# Reading mutations in a minibinder against a Methanocella cofactor-biosynthesis protein

The target is a dinitrogenase iron-molybdenum cofactor biosynthesis domain-containing protein from Methanocella.

Target sequence: MKVCIPKSDAKVSRHFGKAPEFAFYTVEEGKVTCTEFVPNPGREKGQVPHLIIEHQATHVVAAAIGPQAVGIFHEKSIEVYPDAIGMVDTILERFLKGELKPAVNKSQTPCAGDNICGVKNN

Starting binder sequence: QPPYPFFEKYYDYYRRIFRFIRRQGNLTLDQYVDGFKEQFDLYNGGITREEARRQVLEVMRREGLL

A model of the two together, with the target as the first chain:
Amino acid sequence: MKVCIPKSDAKVSRHFGKAPEFAFYTVEEGKVTCTEFVPNPGREKGQVPHLIIEHQATHVVAAAIGPQAVGIFHEKSIEVYPDAIGMVDTILERFLKGELKPAVNKSQTPCAGDNICGVKNN
Amino acid sequence: QPPYPFFEKYYDYYRRIFRFIRRQGNLTLDQYVDGFKEQFDLYNGGITREEARRQVLEVMRREGLL
């Protein structure tokens, strides 16, 4: 499997779409066998979900991620693990131990309820 | 014309973004589009301004603002 984590320095990026770079971890038999860092090309030219799909990610671990990005990943059978807040190394270890919970249901869109991913519900 | 492919599925999300931006008063269409695009880019990983304009106009139409 290949796990993508949007990052800002040593932390999981707070903003999925504007993360400075993406870490891709190839995992075989529960161990990381390859690590790649891909800069965010930025701006209006590329959509971040498509970049992650093209790098053959099978899992995405992110802090705040919008419902349309989650939907795009689910259409490609990519699992999404939202609400991952903290240091990339710590979050990766928790993921490998099976301690993170995936987004498993479209009706449970990340950032739903009283908050919309950085937009207050007024 | 039909809206962006996910529009119906995520209409409540788009409406919440629009209403948040609208609380700033009487904005121009361009200001609504720019605000919508900014929120979308941050959390969904990108939308063209042209597509954001289509989504904003459709939300405005359904909210009775056109």

The structures and the effects of mutations described here are all computed by a structure prediction model, and no experiment has confirmed any of them.

## Y14L/R23N/N44L

The first parent, meaning the best design so far, is the starting binder. This mutant changes three of its residues. Tyr14, in the binder's first helix, hydrogen-bonds to target Gln68. Arg23, at the far end of that helix, only grazes target Asn122. Asn44, at the end of the second helix, lies against target Gly66 and Gln68, and its side chain hydrogen-bonds to the backbone of target Gln68 and Ala69. Is Y14L/R23N/N44L a neutral change as far as binding goes?

Result: No, it's predicted to be detrimental, by a large margin. The parent stays.

The model no longer places the binder with confidence, so there are no new contacts to read. A likely factor is that leucine's side chain cannot hydrogen-bond, which would cost the binder its polar links at 14 and 44. The three mutations came together, so their shares can't be separated.

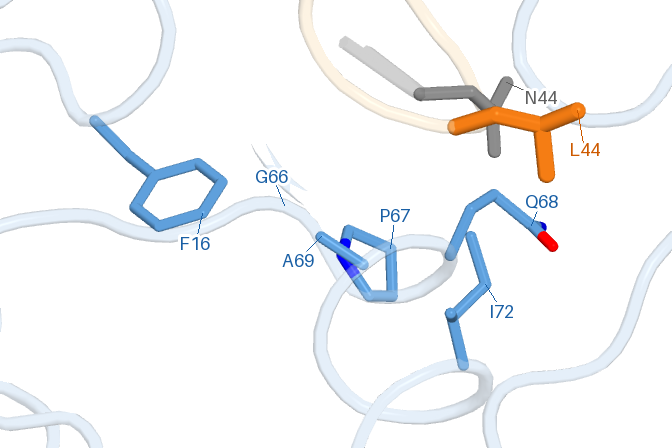
Close-up of N44L, with the old side chain in gray, the new one in orange and target residues Phe16, Gly66, Pro67, Gln68, Ala69 and Ile72 in blue. The close-ups each come from a single predicted structure, whose polar contacts are dashed; only those that persist from model to model count as bonds in the text.

## P3Y/R16A

Pro3, in the binder's N-terminal loop, has no steady contact with the target. Arg16, in the first helix, lies against target Ile116, and its side chain hydrogen-bonds to the backbone of target Gly113. Could P3Y/R16A give the binder a tighter hold on the target?

Result: Yes, a tighter hold is predicted. This mutant becomes the parent, carrying Tyr3 and Ala16.

Neither new residue makes a steady contact with the target. On paper the interface has lost a hydrogen bond, so the contacts don't explain the gain, and nothing here shows which mutation matters.

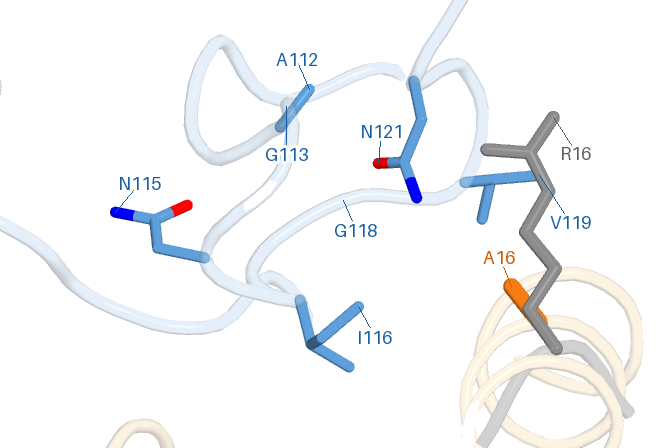
Close-up of R16A, with target residues Ala112, Gly113, Asn115, Ile116, Gly118, Val119 and Asn121 drawn.

## L42W

Leu42, near the end of the binder's second helix, rests against target His15 and Lys18, while its backbone pairs with that of target Phe16 and Gly17. True or false: relative to the parent, L42W would favor binding to the target.

Result: False; it is predicted to disfavor binding. The parent stays.

Trp42 still covers His15 and Lys18 and keeps the backbone pairing with Gly17, but the one with Phe16 is gone. The much larger side chain may simply be a poor fit here.

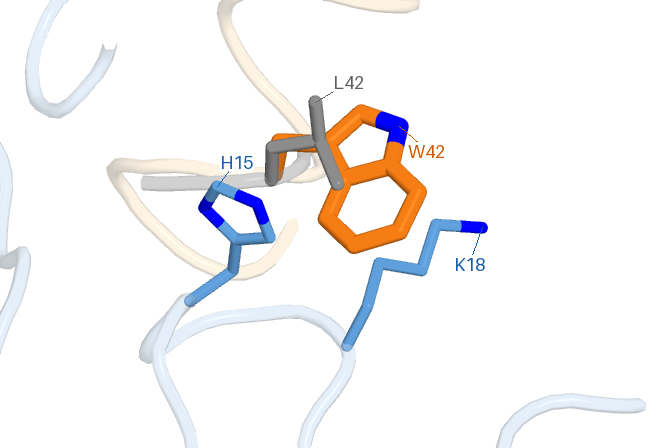
Close-up of L42W, with target residues His15 and Lys18 drawn.

## Q55N

Gln55 sits in the binder's third helix, with no steady contact with the target. Is Q55N a neutral change as far as binding goes?

Result: No, it's predicted to be beneficial. Asn55 is carried forward in the new parent.

Asn55 doesn't contact the target either. Any benefit must be indirect, and the contacts don't reveal it.

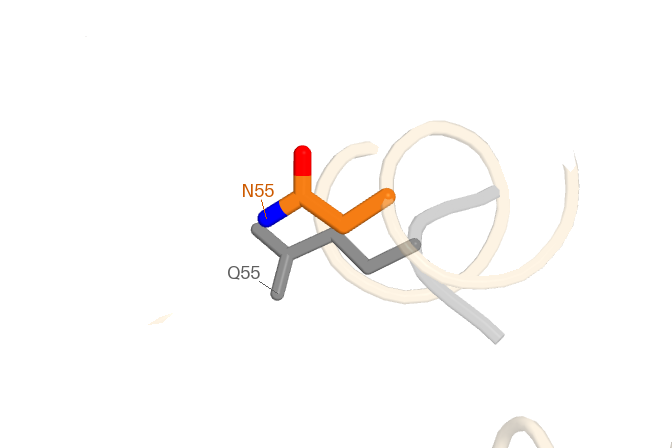
Close-up of Q55N, with no target residue close enough to be drawn.

## Y13P/Q39L

Tyr13, in the first helix, lies against target Pro67. Gln39, in the second helix, has no steady partner on the target. Could Y13P/Q39L give the binder a tighter hold on the target?

Result: No, a much looser hold is predicted. The parent stays.

The mutant has no reliable predicted placement. Proline tends to disrupt helices, and it also replaces a large aromatic side chain, so Y13P is the likelier culprit, though Q39L was not tested apart from it.

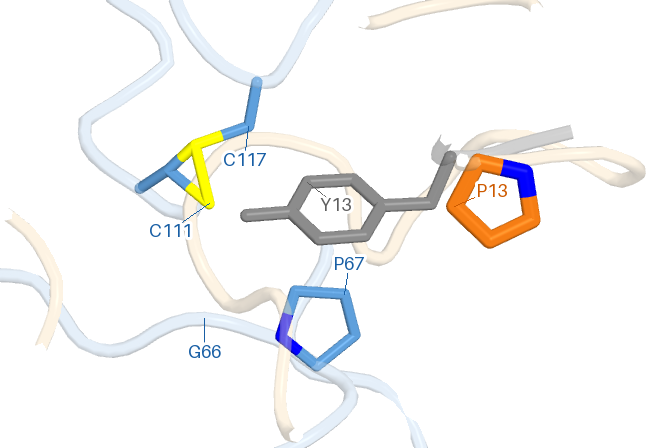
Close-up of Y13P laid onto the earlier design's pose, with target residues Gly66, Pro67, Cys111 and Cys117 drawn.

## N44Q

Asn44 is again the residue replaced, this time alone. In the parent it lies against target Gly66 and hydrogen-bonds through its side chain to the backbone of Gln68 and Ala69. Glutamine carries the same amide group on a longer side chain. True or false: relative to the parent, N44Q would favor binding to the target.

Result: False; it is predicted to disfavor binding strongly. The parent stays.

Confidence in the binder's placement is lost. Since the chemical group is unchanged, the extra length is the probable problem, which suggests a tight spot.

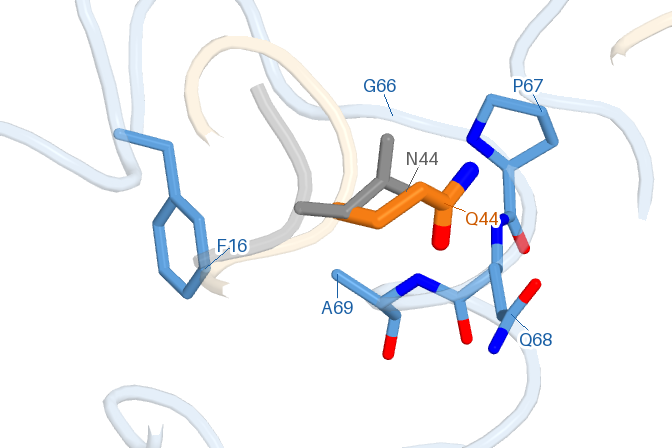
Close-up of N44Q laid onto the earlier design's pose, with target residues Phe16, Gly66, Pro67, Gln68 and Ala69 drawn.

## F6H/K9G/Y13Q

Two of these residues are in the N-terminal loop: Phe6 lies against target Gln68, and Lys9 comes only marginally near target Glu75. The third, Tyr13, covers target Pro67 from the first helix. Is F6H/K9G/Y13Q a neutral change as far as binding goes?

Result: No, it's predicted to be strongly detrimental. The parent stays.

His6 loses its steady contact, Gly9 barely reaches Lys106, and Gln13 still touches Pro67. Elsewhere, the binder's Tyr14 loses its hydrogen bond to Gln68. There are gains too: Tyr10 meets Lys106, Asp12 meets Gly113, and Arg15 forms a salt bridge with Asp114. These evidently don't compensate in the prediction. Less aromatic surface near Gln68 and Pro67 is a plausible cost, but the three mutations can't be told apart.

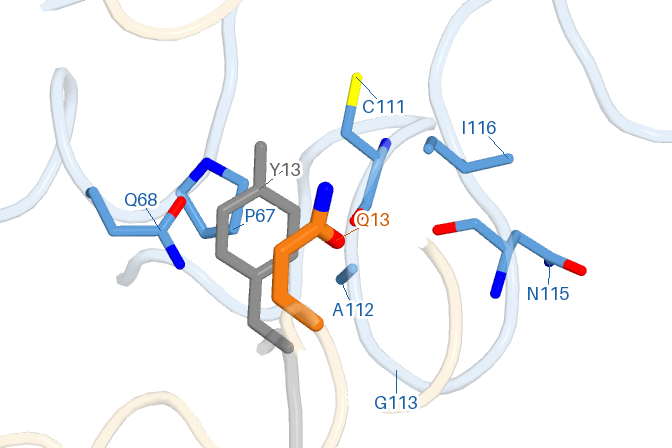
Close-up of Y13Q, with target residues Pro67, Gln68, Cys111, Ala112, Gly113, Asn115, Ile116 and Cys117 drawn in part as the view allows.

## N44D

Asn44 still touches target Gly66 and hydrogen-bonds to the backbone of Gln68 and Ala69. Aspartate is almost the same size but brings a negative charge. Could N44D give the binder a tighter hold on the target?

Result: No, a looser hold is predicted. The parent stays.

Asp44 keeps both hydrogen bonds and touches Gln68 and Ala69 as well as Gly66. The binder's Glu38 also gains a salt bridge with target Lys18. The contacts look no poorer, so they don't explain the loss.

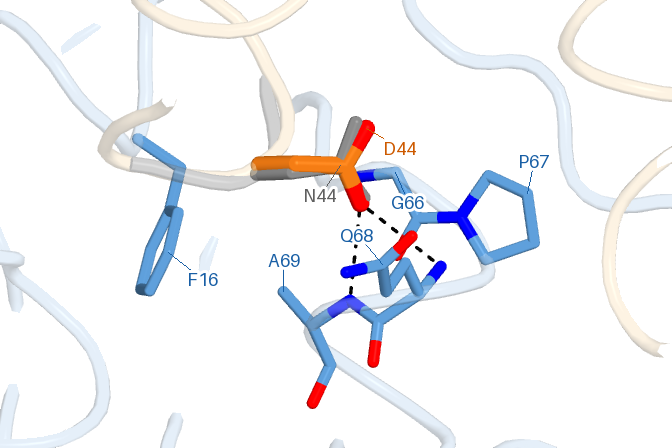
Close-up of N44D in this parent, with target residues Phe16, Gly66, Pro67, Gln68 and Ala69 drawn.

## Y10N/A16K

Tyr10, at the end of the N-terminal loop, lies against target Pro67 and Gln68. Ala16, in the first helix, only just reaches target Val119. True or false: relative to the parent, Y10N/A16K would favor binding to the target.

Result: False; it is predicted to disfavor binding strongly. The parent stays.

Asn10 keeps Pro67 but not Gln68, while Lys16 comes marginally near Thr109 and Ile116. The binder's Asn44 picks up contact with Gln68. Swapping a broad aromatic ring for a small polar side chain at 10 is a reasonable suspect, though A16K may contribute.

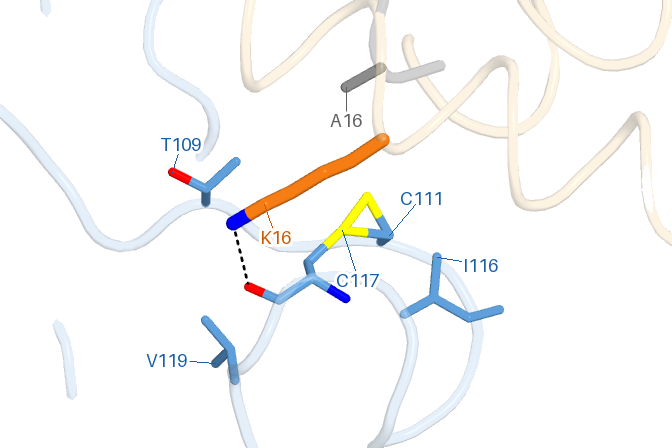
Close-up of A16K, with target residues Thr109, Cys111, Ile116, Cys117 and Val119 drawn.

## F7K/A16R/N44D

Phe7, in the N-terminal loop, has no steady contact with the target. Ala16 barely reaches target Val119, and A16R restores the starting residue. Asn44 has the contacts already described, and N44D returns here in company. Is F7K/A16R/N44D a neutral change as far as binding goes?

Result: No, it's predicted to be beneficial. The new parent carries Lys7, Arg16 and Asp44.

Lys7 forms a salt bridge with target Glu75, a natural match of opposite charges. Arg16 only grazes Ile116. Asp44 keeps its two backbone hydrogen bonds and touches Gly66 and Ala69. The binder's Tyr4 now also meets Gln47, Gln68 and Ile72. Because N44D alone was predicted to be worse, the gain probably depends on its partners, with the new salt bridge a candidate.

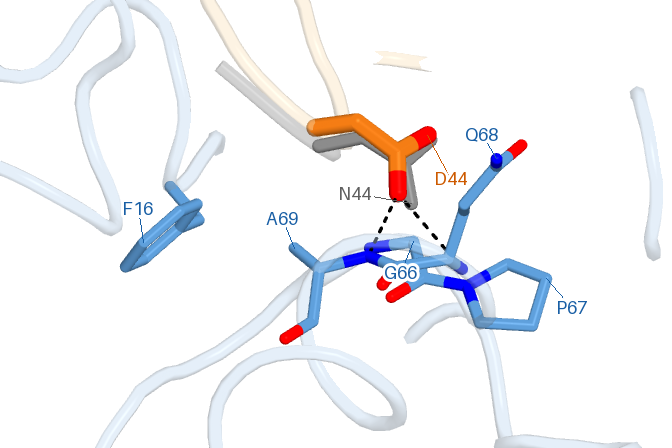
Close-up of N44D in the F7K/A16R/N44D mutant, with target residues Phe16, Gly66, Pro67, Gln68 and Ala69 drawn.

## Y10L/Y14L/D44Y

Tyr10 covers target Pro67 and Gln68, and Tyr14 hydrogen-bonds to Gln68. Asp44 touches Gly66 and Ala69 and hydrogen-bonds to the backbone of Gln68 and Ala69. Could Y10L/Y14L/D44Y give the binder a tighter hold on the target?

Result: No, a much looser hold is predicted. The parent stays.

The binder's placement is no longer confident. Two aromatic residues are lost around Gln68, and a bulky one enters at 44, where even glutamine seemed too long. Any of the three could be responsible.

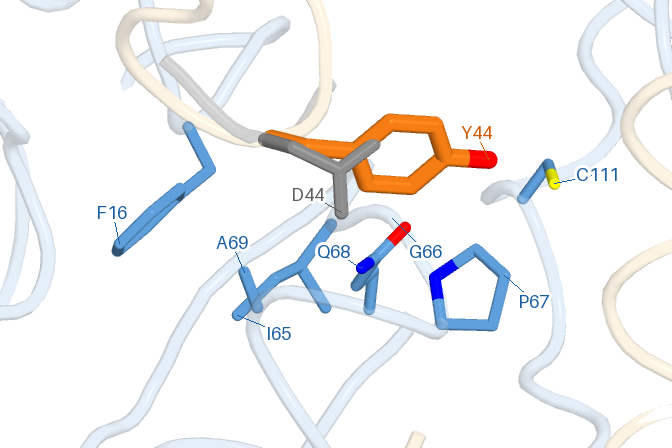
Close-up of D44Y laid onto the earlier design's pose, with target residues Phe16, Ile65, Gly66, Pro67, Gln68, Ala69 and Cys111 drawn.

## P5I

Pro5, in the N-terminal loop, makes a hydrogen bond to target Gln68 through its backbone. True or false: relative to the parent, P5I would favor binding to the target.

Result: False; it is predicted to disfavor binding. The parent stays.

Ile5 only grazes Gln68, and the backbone hydrogen bond is gone. That loss is the likely reason.

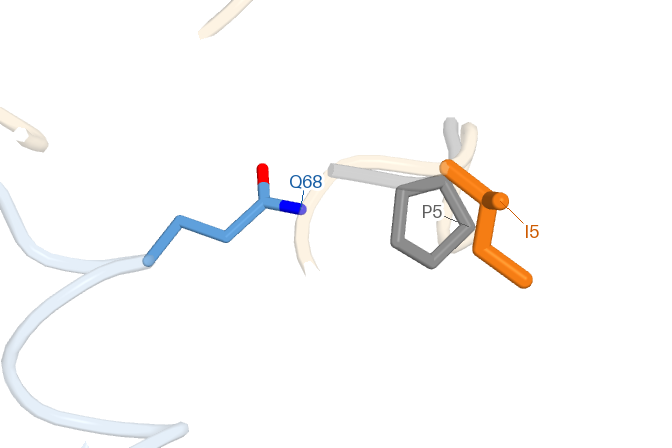
Close-up of P5I, with target residue Gln68 drawn.

## K37N

Lys37, in the second helix, has no steady contact with the target. Is K37N a neutral change as far as binding goes?

Result: No, it's predicted to be strongly detrimental. The parent stays.

Asn37 gains a hydrogen bond to target Arg43, and the backbone of the binder's Ile47 gains another to the same residue. The contacts improve while the prediction falls sharply, so they don't explain it.

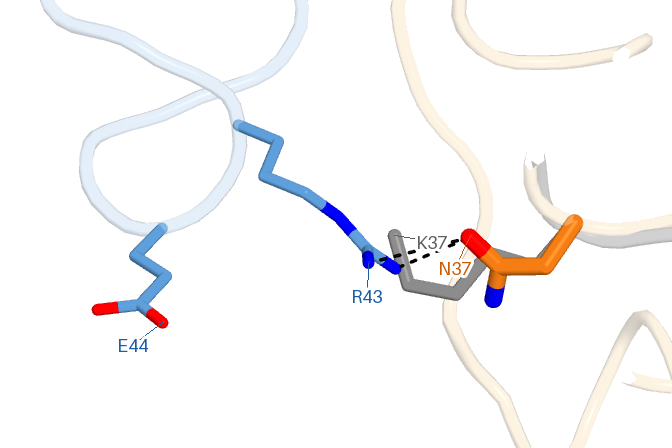
Close-up of K37N, with target residues Arg43 and Glu44 drawn.

## Y4F/I17M/Q39Y

Tyr4, in the N-terminal loop, lies against target Gln47, Pro49, Gln68 and Ile72. Ile17 in the first helix and Gln39 in the second both rest against target Ile116. Could Y4F/I17M/Q39Y give the binder a tighter hold on the target?

Result: No, a much looser hold is predicted. The parent stays.

The whole binder shifts. Phe4 keeps only Gln68 and Ile72, Met17 has no steady contact, and Tyr39 moves to Pro110. The Lys7 salt bridge with Glu75 breaks, and Asp44 trades Ala69 for Gln68. Losing the grip on Ile116 may be part of the cause, but this mutant can't assign blame.

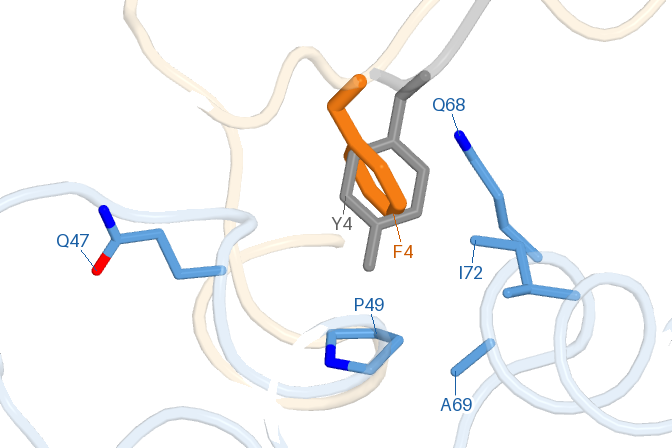
Close-up of Y4F in the Y4F/I17M/Q39Y mutant, with target residues Gln47, Pro49, Gln68, Ala69 and Ile72 drawn.

## Y10F

Tyr10 lies against target Pro67 and Gln68. Phenylalanine keeps the ring and drops the hydroxyl. True or false: relative to the parent, Y10F would favor binding to the target.

Result: False; it is predicted to disfavor binding. The parent stays.

Phe10 still covers both residues, and the binder's Tyr13 and Asp44 gain contact with Gln68, including a hydrogen bond from Asp44. But Pro5 loses its backbone hydrogen bond to Gln68, Lys7 loses its salt bridge with Glu75, and Asp44 leaves Ala69. Those losses probably outweigh the gains.

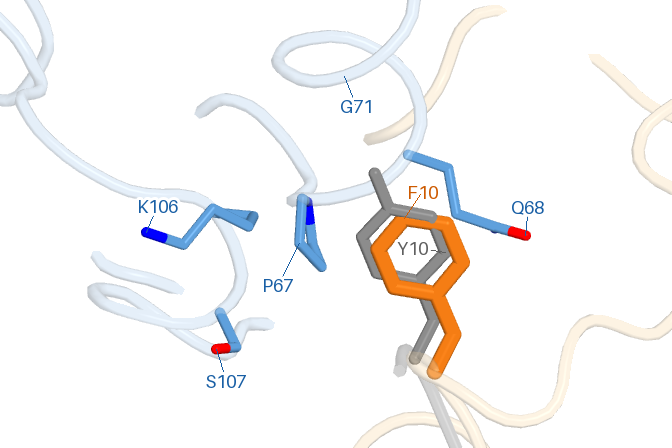
Close-up of Y10F, with target residues Pro67, Gln68, Gly71, Lys106 and Ser107 drawn.

## Y4F/L42Q

Tyr4 has the same four target neighbors: Gln47, Pro49, Gln68 and Ile72. Leu42 covers target His15 and Lys18, and its backbone pairs with Gly17. Is Y4F/L42Q a neutral change as far as binding goes?

Result: No, it's predicted to be beneficial. Phe4 and Gln42 are carried forward.

Both new residues keep all the contacts of the old ones, and the backbone of the binder's Gly46 gains a hydrogen bond to target Gln47. A polar side chain may suit the neighborhood of His15 and Lys18 better than leucine, but the two mutations were not separated.

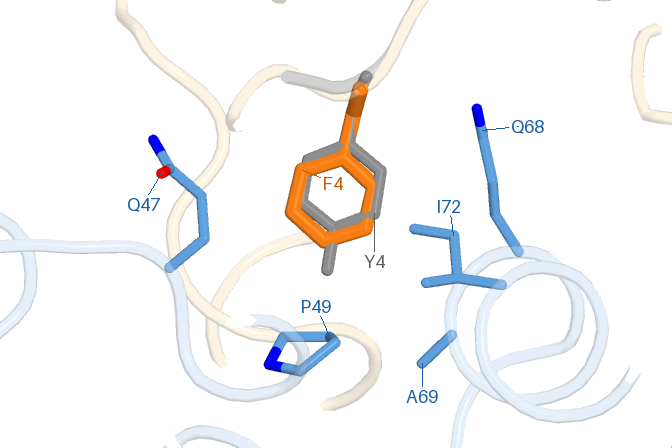
Close-up of Y4F in the Y4F/L42Q mutant, with target residues Gln47, Pro49, Gln68, Ala69 and Ile72 drawn.

## The best design

The last parent is the best design overall, predicted to be far better than the start. It differs by P3Y, Y4F, F7K, L42Q, N44D and Q55N; Arg16 is back to its original identity.

Final binder sequence: QPYFPFKEKYYDYYRRIFRFIRRQGNLTLDQYVDGFKEQFDQYDGGITREEARRNVLEVMRREGLL

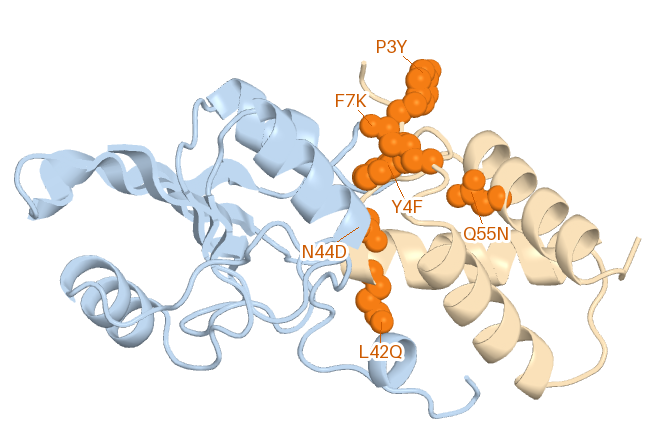
The whole final complex, with the target in pale blue, the binder in pale orange and the side chains that differ from the start as orange spheres.

## What this target wants from a binder

The predictions favor an aromatic-rich surface around target Pro67 and Gln68. Tyrosine looks best at binder position 10, where even phenylalanine is predicted to be worse. Keeping Tyr13 and Tyr14 is prudent, though their replacements were only tried in company. Position 4 accepts phenylalanine in the best design, against Gln47, Pro49, Gln68 and Ile72. Proline at 5 is favored over isoleucine, along with its backbone hydrogen bond to Gln68.

Position 44 needs a short side chain that can hydrogen-bond to the backbone of Gln68 and Ala69. Asparagine and aspartate both do this, and which is better seems to depend on the rest of the binder. Longer or bulkier replacements are best avoided.

Near Glu75, a lysine at position 7 offers a matching charge. Facing His15 and Lys18, position 42 appears to favor glutamine and to disfavor tryptophan. Tyr43, never varied, touches His15, Ala64, Asp114 and Ile116 in the final model and is sensible to keep.

Finally, contacts are an incomplete guide. Q55N helps and K37N hurts in the predictions for reasons the interface doesn't show, so residues away from the target deserve care too.